Biochemist: What is the target, and where does the antibody sit on it?

Structural biologist: It is the ATP synthase epsilon chain from Micrococcales. The antibody Fv is modelled against a largely hydrophobic set of strands and the more polar loops around them.

Biochemist: Here is the target sequence: MSTLQVELVAADRKVWEGPANQVSARSIDGDLGILPGHQPILAVLVQGEVRIHHDGTVGTAVIDNGFLSVNKDVVTIVAEDVDASKLGA

And the starting Fv, numbered sequentially along each chain: VH: QVQLVQSGAEVKKPGASVKVSCKASGYTFTYYLINWVRQAPRQGLEWMGMILNKYPFIRYAQKFKDRVTMTRDTSTSTVYMELSSLRSEDTAVYYCARQDLKGDYTYAPQYWGQGTLVTVSS VL: DIVMTQTPLSLSVTPGQPASISCRSSESLLNSNGDNFLYWYLHKPGQPPQLLIYLASNRASGVPDRFSGSGSGTDFTLKISRVEAEDVGVYYCMQGYTIPYTFGGGTKVEIK

A model of the two together, with the target as the first chain:
């Protein structure tokens, strides 16, 4: 089973990247749960938590507003402001 | 009404660069992608890339990745496509096309600019 | 990249007669929600492309009901029940399932 490759970008800076089993986020159209094999998606994110399941733990980042892209198990999350203190830098 | 107004036609020599602007007006909300699509004479439509109107999200078609740069000016709701190292086969009409990220058309460009003819000749 | 194959390359149609255009994709365009990310555009000379059909079967706003789209997965069809002079142009299918978005080669529709 492949994993997700996640990148979390604040402004132009990559805040976090790595493999994950799952990513959860809040979009304007409802909550998203992304697993490996997820169909391609482009989504606008609202203020809230992004949760990244990796290495048997759950890391959390808090974003203002943002955008999420999934394509071929690559998850890109872009926001202007990111609080990644609970993500395990 | 959503409108996309592009900059005017350009004539360039091989090796030069061209920068085409696309100004969006008519409020729908918050977030949309601007796609760039071109059509060379007697050829079909070819997608070049996309840029989100807000946040740093840009994707280029592999064919153009080394020669295209897309930028935006959020204060004027304008996006730009710059194509460098021009060749004669880059002669085409270049379109910007807006893809909304909510509603029935979320997954395809619906609103198109009028097109910008770029002619590359020596 | 998803390859879109369109047939025929051209059609010459008597006014008032039907026309049918086929589009095939190298990969399925059907998502888990049951939507097919297939789009039909009409491109007339001197004008930008015009969206006719979104999500395989839905007419865009203002598009006459003589246009209909059908199909699922990898096989799609655009039908014009009665071709009119204003329908002349080049028709393109496009997949919007994943980037890069890709277009079929086009079908030129003419009145004979």
């Amino acid at each position: 089973m492949s994993t997700l490759q996640v990148e979390l970008v604040a402004a132009d800076r990559k805040v976090w990247e790595g493999p994950a089993n799952q990513v959860s986020a809040r979009s304007i159209d409802g909550d998203l749960g992304i697993l490996p094999g997820h169909q391609p998606i482009l989504a606008v994110l609202v203020q809230g938590e992004v949760r990244i399941h990796h290495d048997g733990t759950v890391g959390t980042a808090v974003i203002d507003n943002g955008f999420l892209s999934v394509n071929k198990d690559v998850v890109t999350i872009v926001a202007e402001d990111v609080d990644a203190s609970k993500l395990g830098a | 009404q959503v409108q996309l107004v592009q900059s005017g036609a350009e004539v360039k020599k091989p090796g030069a660069s061209v920068k085409v602007s696309c100004k969006a007006s008519g409020y729908t909300f918050t977030y949309y992608l601007i796609n760039w699509v071109r059509q060379a004479p007697r050829q079909g439509l070819e997608w070049m890339g996309m840029i989100l109107n807000k946040y740093p999200f840009i994707r280029y078609a592999q064919k153009f990745k080394d020669r295209v740069t897309m930028t935006r000016d959020t204060s004027t709701s304008t996006v730009y496509m710059e194509l460098s190292s021009l060749r004669s086969e880059d002669t085409a009409v270049y379109y910007c096309a807006r893809q909304d990220l909510k509603g029935d058309y979320t997954y395809a460009p619906q609103y198109w600019g009028q097109g910008t003819l770029v002619t590359v000749s020596s | 990249d998803i390859v879109m194959t369109q047939t025929p390359l051209s059609l010459s149609v008597t006014p008032g007669q039907p026309a049918s255009i086929s589009c095939r994709s190298s990969e399925s365009l059907l998502n888990s929600n049951g939507d097919n990310f297939l789009y039909w555009y009409l491109h007339k000379p001197g004008q930008p492309p015009q969206l006719l059909i979104y999500l395989a079967s839905n007419r865009a706003s203002g598009v006459p009901d003589r246009f209909s789209g059908s199909g699922s997965g990898t096989d799609f069809t655009l039908k014009i029940s009665r071709v009119e002079a204003e329908d002349v142009g080049v028709y393109y299918c496009m997949q919007g399932y994943t980037i890069p978005y890709t277009f079929g080669g086009g079908t030129k529709v003419e009145i004979k």

What do the comparisons rest on?

Structural biologist: Each effect reflects how a structure prediction model rates the interface, so structures and outcomes alike are computed, not measured.

Biochemist: What does heavy-chain F57K, in CDR-H2, do?

Structural biologist: It is predicted to diminish binding sharply. The phenylalanine rests against target F67 and S69, whereas the lysine variant cannot be placed reliably. Trading an aromatic ring for a charge probably suits this nonpolar patch poorly. The start remains the working design.

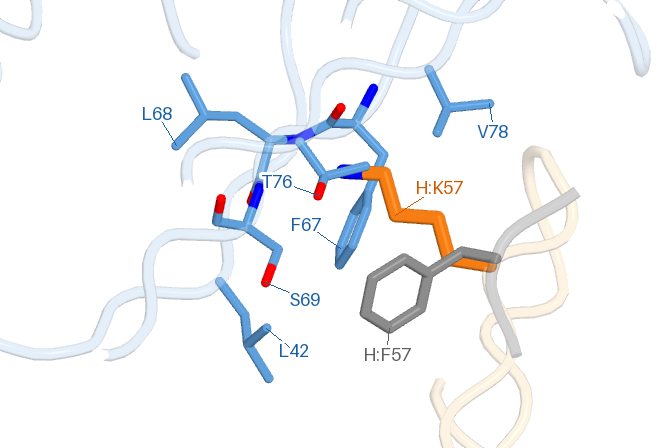
Heavy-chain F57K, with the old side chain gray, the new one orange and target residues, including F67 and S69, blue. These views use one predicted model apiece and draw its polar contacts as dashes; the discussion ignores those that don't recur across predictions.

Biochemist: And heavy-chain Y31I, in CDR-H1?

Structural biologist: The calculation strongly disfavors it. Tyrosine lies against target V44, and with isoleucine the arrangement of the complex becomes uncertain. Being hydrophobic is apparently not enough, and the ring's reach may matter. Tyrosine stays.

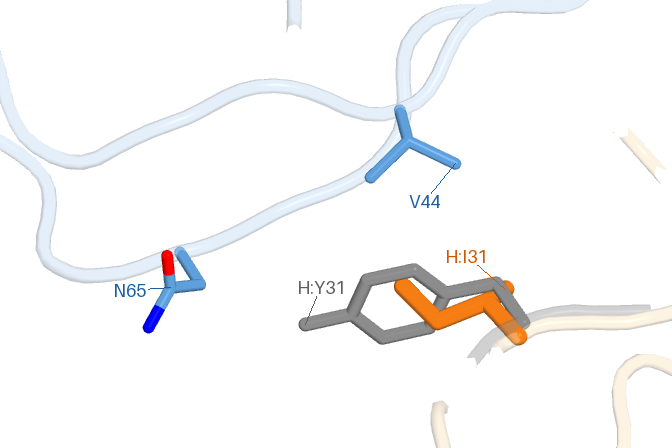
Heavy-chain Y31I beside target V44 and N65.

Biochemist: How does heavy-chain D104T, in CDR-H3, fare?

Structural biologist: It is predicted to boost binding and joins the working design. Aspartate has no consistent partner, but threonine hydrogen-bonds to target D29 through both backbone and side chain, and nestles against I41 and A43. Heavy-chain G103 also gains a backbone-to-backbone hydrogen bond with target V44. Removing a negative charge near target D29 plausibly lets the loop settle closer.

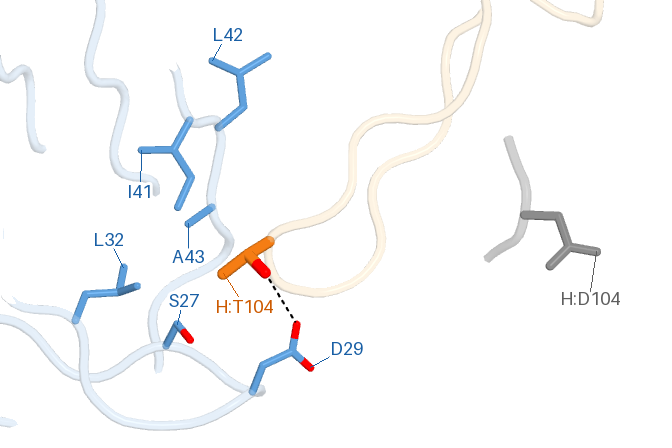
Heavy-chain D104T with target D29, L32, I41 and A43.

Biochemist: What about light-chain Y101H, in CDR-L3?

Structural biologist: That replacement is predicted to destabilize the complex severely and is dropped. Tyrosine only grazes target L42, and the histidine variant has no dependable placement. So slight a contact does not explain the loss, though the ring may support neighboring loops.

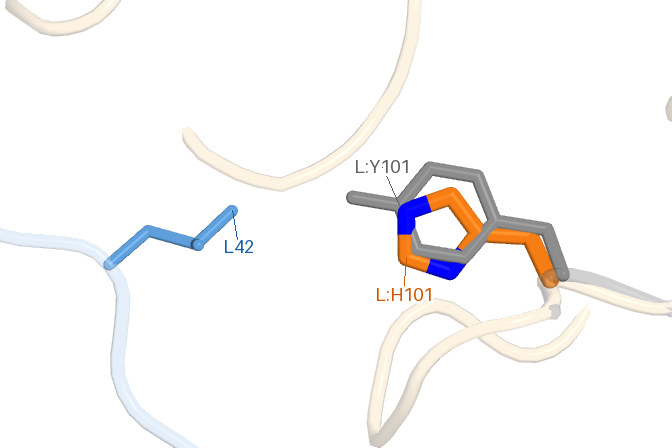
Light-chain Y101H near target L42.

Biochemist: In the same loop, what comes of light-chain T98E?

Structural biologist: This variant is predicted to bind more tightly and becomes the working design. Both residues lean on target P40, but glutamate exchanges threonine's hydrogen bond to target N71 for a salt bridge with K72. Reaching that lysine is a likely source of the gain.

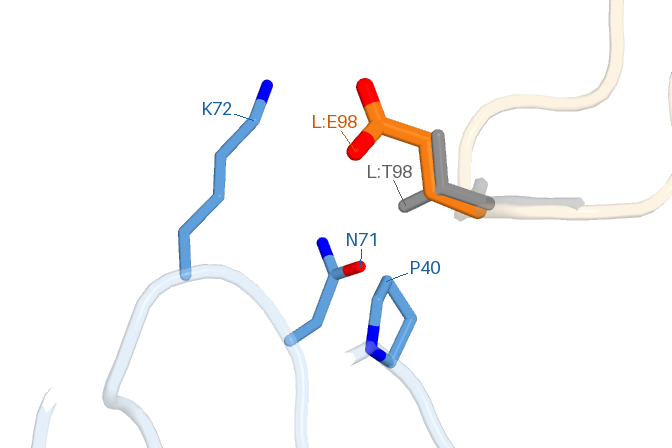
Light-chain T98E with target P40, N71 and K72.

Biochemist: What happens with heavy-chain G103W, in CDR-H3?

Structural biologist: It is heavily disfavored by the calculation, so glycine stays. The backbone hydrogen bond to target V44 disappears, and tryptophan finds no lasting contact in return. Its bulk may keep the loop from fitting against the target.

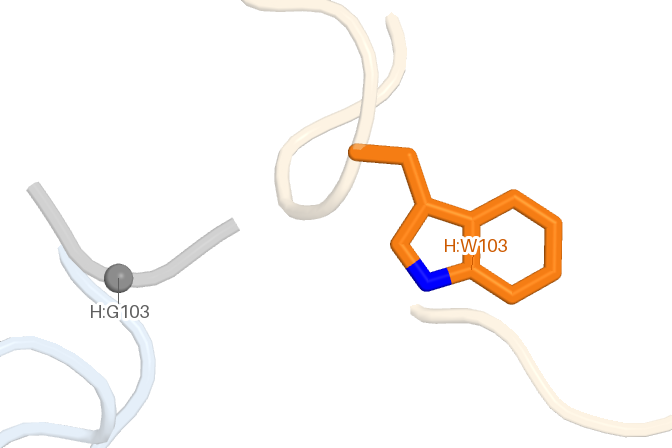
Heavy-chain G103W, with no target residue close enough to draw.

Biochemist: And the round with heavy-chain Y55L, in CDR-H2?

Structural biologist: Leucine is predicted to stabilize the complex and is carried forward. It gives up tyrosine's hydrogen bond to the backbone of target N65 but still covers G66, V78, A79 and E80. Next door, heavy-chain P56 gains contact with target V9 and V78, suggesting that the smaller side chain lets the loop sit more snugly.

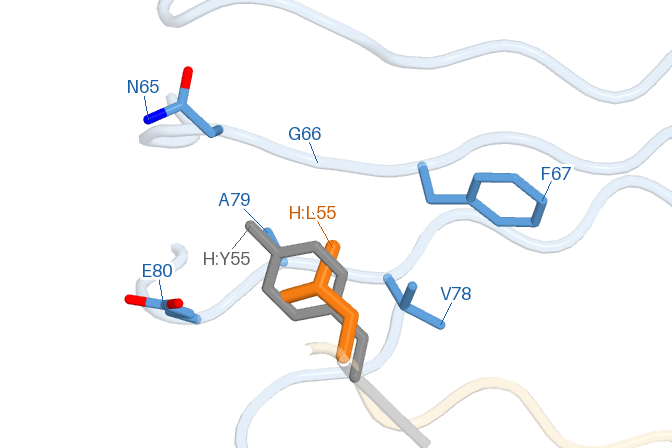
Heavy-chain Y55L with target N65, G66, V78, A79 and E80.

Biochemist: What does heavy-chain L55R do at that position?

Structural biologist: The variant is predicted to bind far more weakly, and leucine is kept. Leucine's fit around target V78 and A79 gives way to a complex that cannot be modelled with confidence. Although target E80 is nearby, a long, charged side chain seems ill suited to this mostly nonpolar spot.

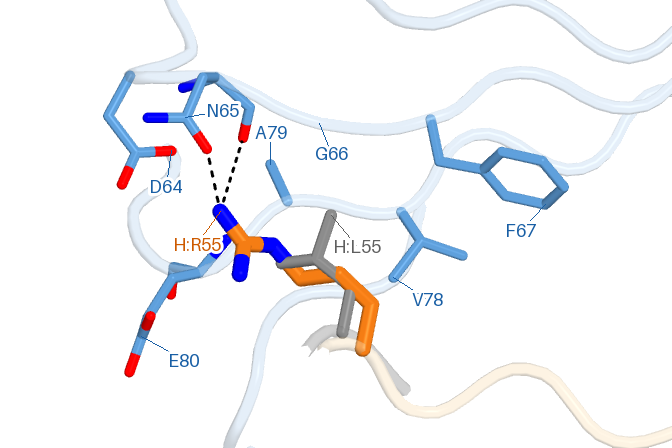
Heavy-chain L55R with target G66, V78, A79 and E80.

Biochemist: How does light-chain E98H compare with the working design?

Structural biologist: Predicted binding is about the same, so glutamate stays. Histidine loses the salt bridge but lies against target P40 and K72 and hydrogen-bonds to N71, while heavy-chain F57 picks up target T76. These contacts may compensate, so a negative charge does not appear essential.

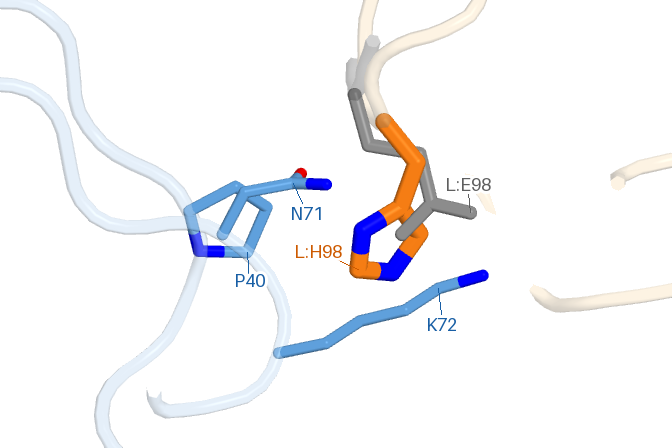
Light-chain E98H with target P40, N71 and K72.

Biochemist: What about heavy-chain T106W, in CDR-H3?

Structural biologist: The calculation has no real preference, and threonine is retained. Threonine just brushes target L42, while tryptophan makes fuller contact with it. Extra hydrophobic contact here brings no evident benefit.

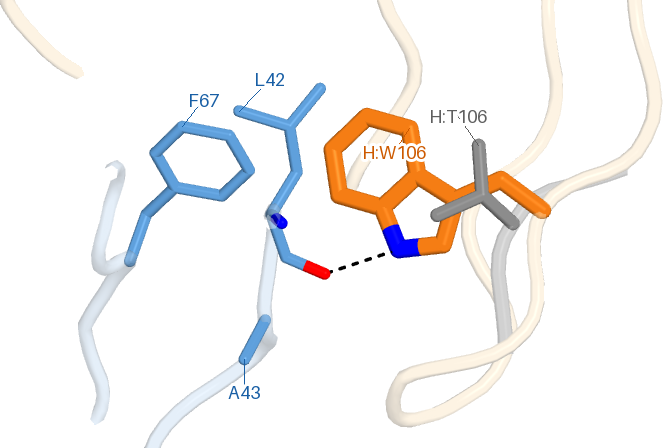
Heavy-chain T106W beside target L42, A43 and F67.

Biochemist: And heavy-chain K54N, in CDR-H2?

Structural biologist: It leaves predicted stability essentially unchanged and is not adopted. Neither residue engages the target consistently, which may be why losing the charge matters little. Elsewhere, heavy-chain T106 settles onto target L42.

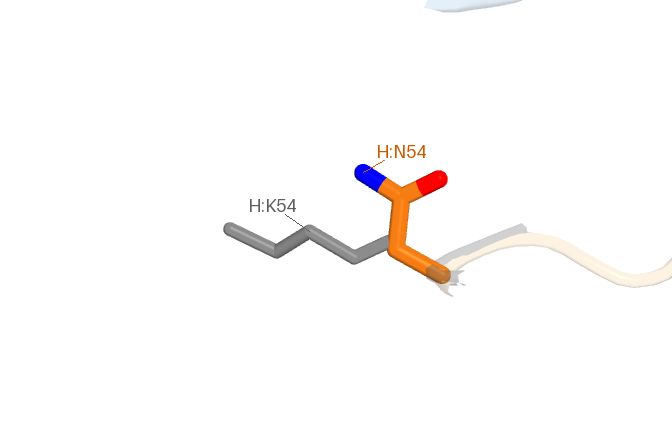
Heavy-chain K54N, with no target residue near enough to show.

Biochemist: What follows from heavy-chain L33K, in CDR-H1?

Structural biologist: It is predicted to diminish binding greatly, so leucine remains. Leucine makes only glancing contact with target L42, and the lysine variant has no trustworthy position on the target. That contact alone cannot account for the drop; perhaps a charge is poorly tolerated where the loops meet this hydrophobic surface.

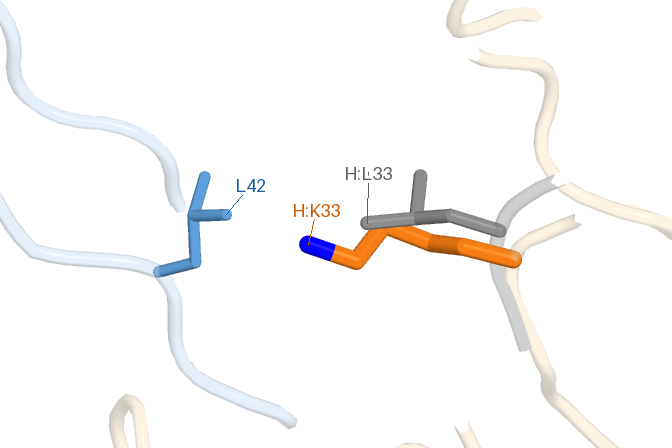
Heavy-chain L33K near target L42.

Biochemist: Back in CDR-H3, how does heavy-chain G103N fare?

Structural biologist: It is predicted to bind about as tightly as the working design, which keeps glycine. Asparagine skims target D29 and loses the backbone bond to V44, and heavy-chain T104 loses a contact with target L32. That bond thus looks dispensable, which points to size as the likelier problem with tryptophan.

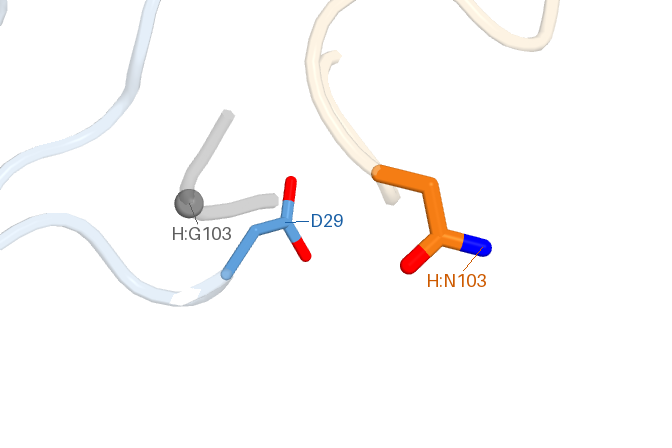
Heavy-chain G103N near target D29.

Biochemist: What does the neighboring replacement, heavy-chain T104P, do?

Structural biologist: It is neither favored nor disfavored by the calculation, and threonine stays. Proline gives up the hydrogen bonds to target D29 and the contacts with L32 and I41, and heavy-chain G103 loses its bond to target V44. However, heavy-chain Y107 now rests on target L42 and hydrogen-bonds to its backbone, possibly making up the difference. The earlier gain here may owe more to removing aspartate than to threonine itself.

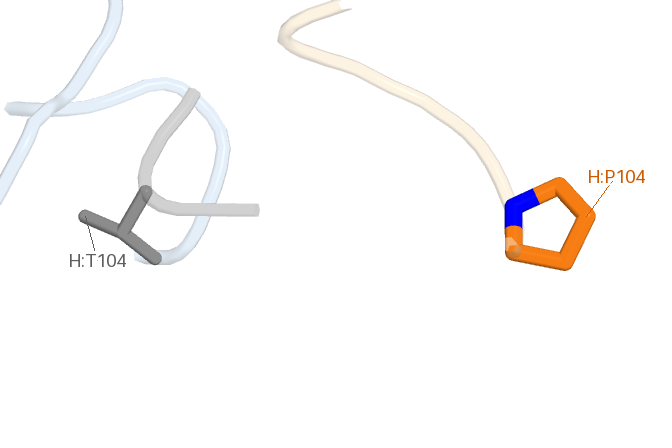
Heavy-chain T104P, with no target residue within drawing range.

Biochemist: And heavy-chain Y105H, in the same loop?

Structural biologist: Predicted binding hardly shifts, and tyrosine is kept. It has only marginal contact with target D29, and histidine has no regular partner, so there seems little to lose.

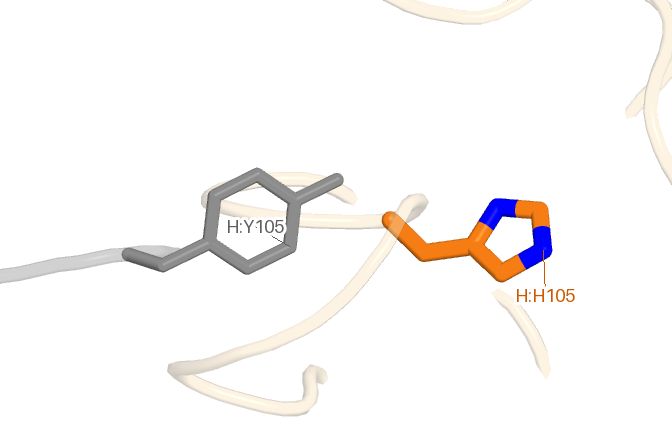
Heavy-chain Y105H, with no target residue close enough to appear.

Biochemist: Which design comes out best overall?

Structural biologist: The one carrying heavy-chain Y55L and D104T with light-chain T98E, which is predicted to bind far more tightly than the start. Its sequence is: VH: QVQLVQSGAEVKKPGASVKVSCKASGYTFTYYLINWVRQAPRQGLEWMGMILNKLPFIRYAQKFKDRVTMTRDTSTSTVYMELSSLRSEDTAVYYCARQDLKGTYTYAPQYWGQGTLVTVSS VL: DIVMTQTPLSLSVTPGQPASISCRSSESLLNSNGDNFLYWYLHKPGQPPQLLIYLASNRASGVPDRFSGSGSGTDFTLKISRVEAEDVGVYYCMQGYEIPYTFGGGTKVEIK

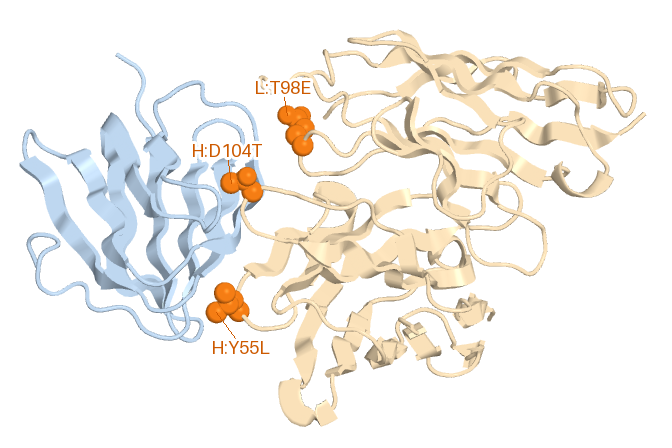
The whole final complex, with the target pale blue, the binder pale orange and the side chains that differ from the start as orange spheres.

Biochemist: So what does this target want from a binder?

Structural biologist: The predictions favor a hydrophobic center with polar contacts around it. Heavy-chain L52, L55, P56, F57 and L101 cover the surface around target F67 and V78, with leucine preferred to tyrosine at 55. Heavy-chain Y31 lays its ring against target V44 and N65, and heavy-chain R59 hydrogen-bonds to target T76. Near target D29, heavy-chain 104 does better uncharged, as threonine or proline, and 103 suits a modest size, as glycine or asparagine.

Light-chain S32 and Y97 meet target Q39 and P40, and light-chain 98 benefits from a polar side chain that reaches target K72, either glutamate or histidine.

The predictions argue against positive charge at heavy-chain 33, 55 and 57, isoleucine at 31 and great bulk at 103. They also favor keeping light-chain Y101, which, like heavy-chain L33, seems to matter much more than its slight contact suggests.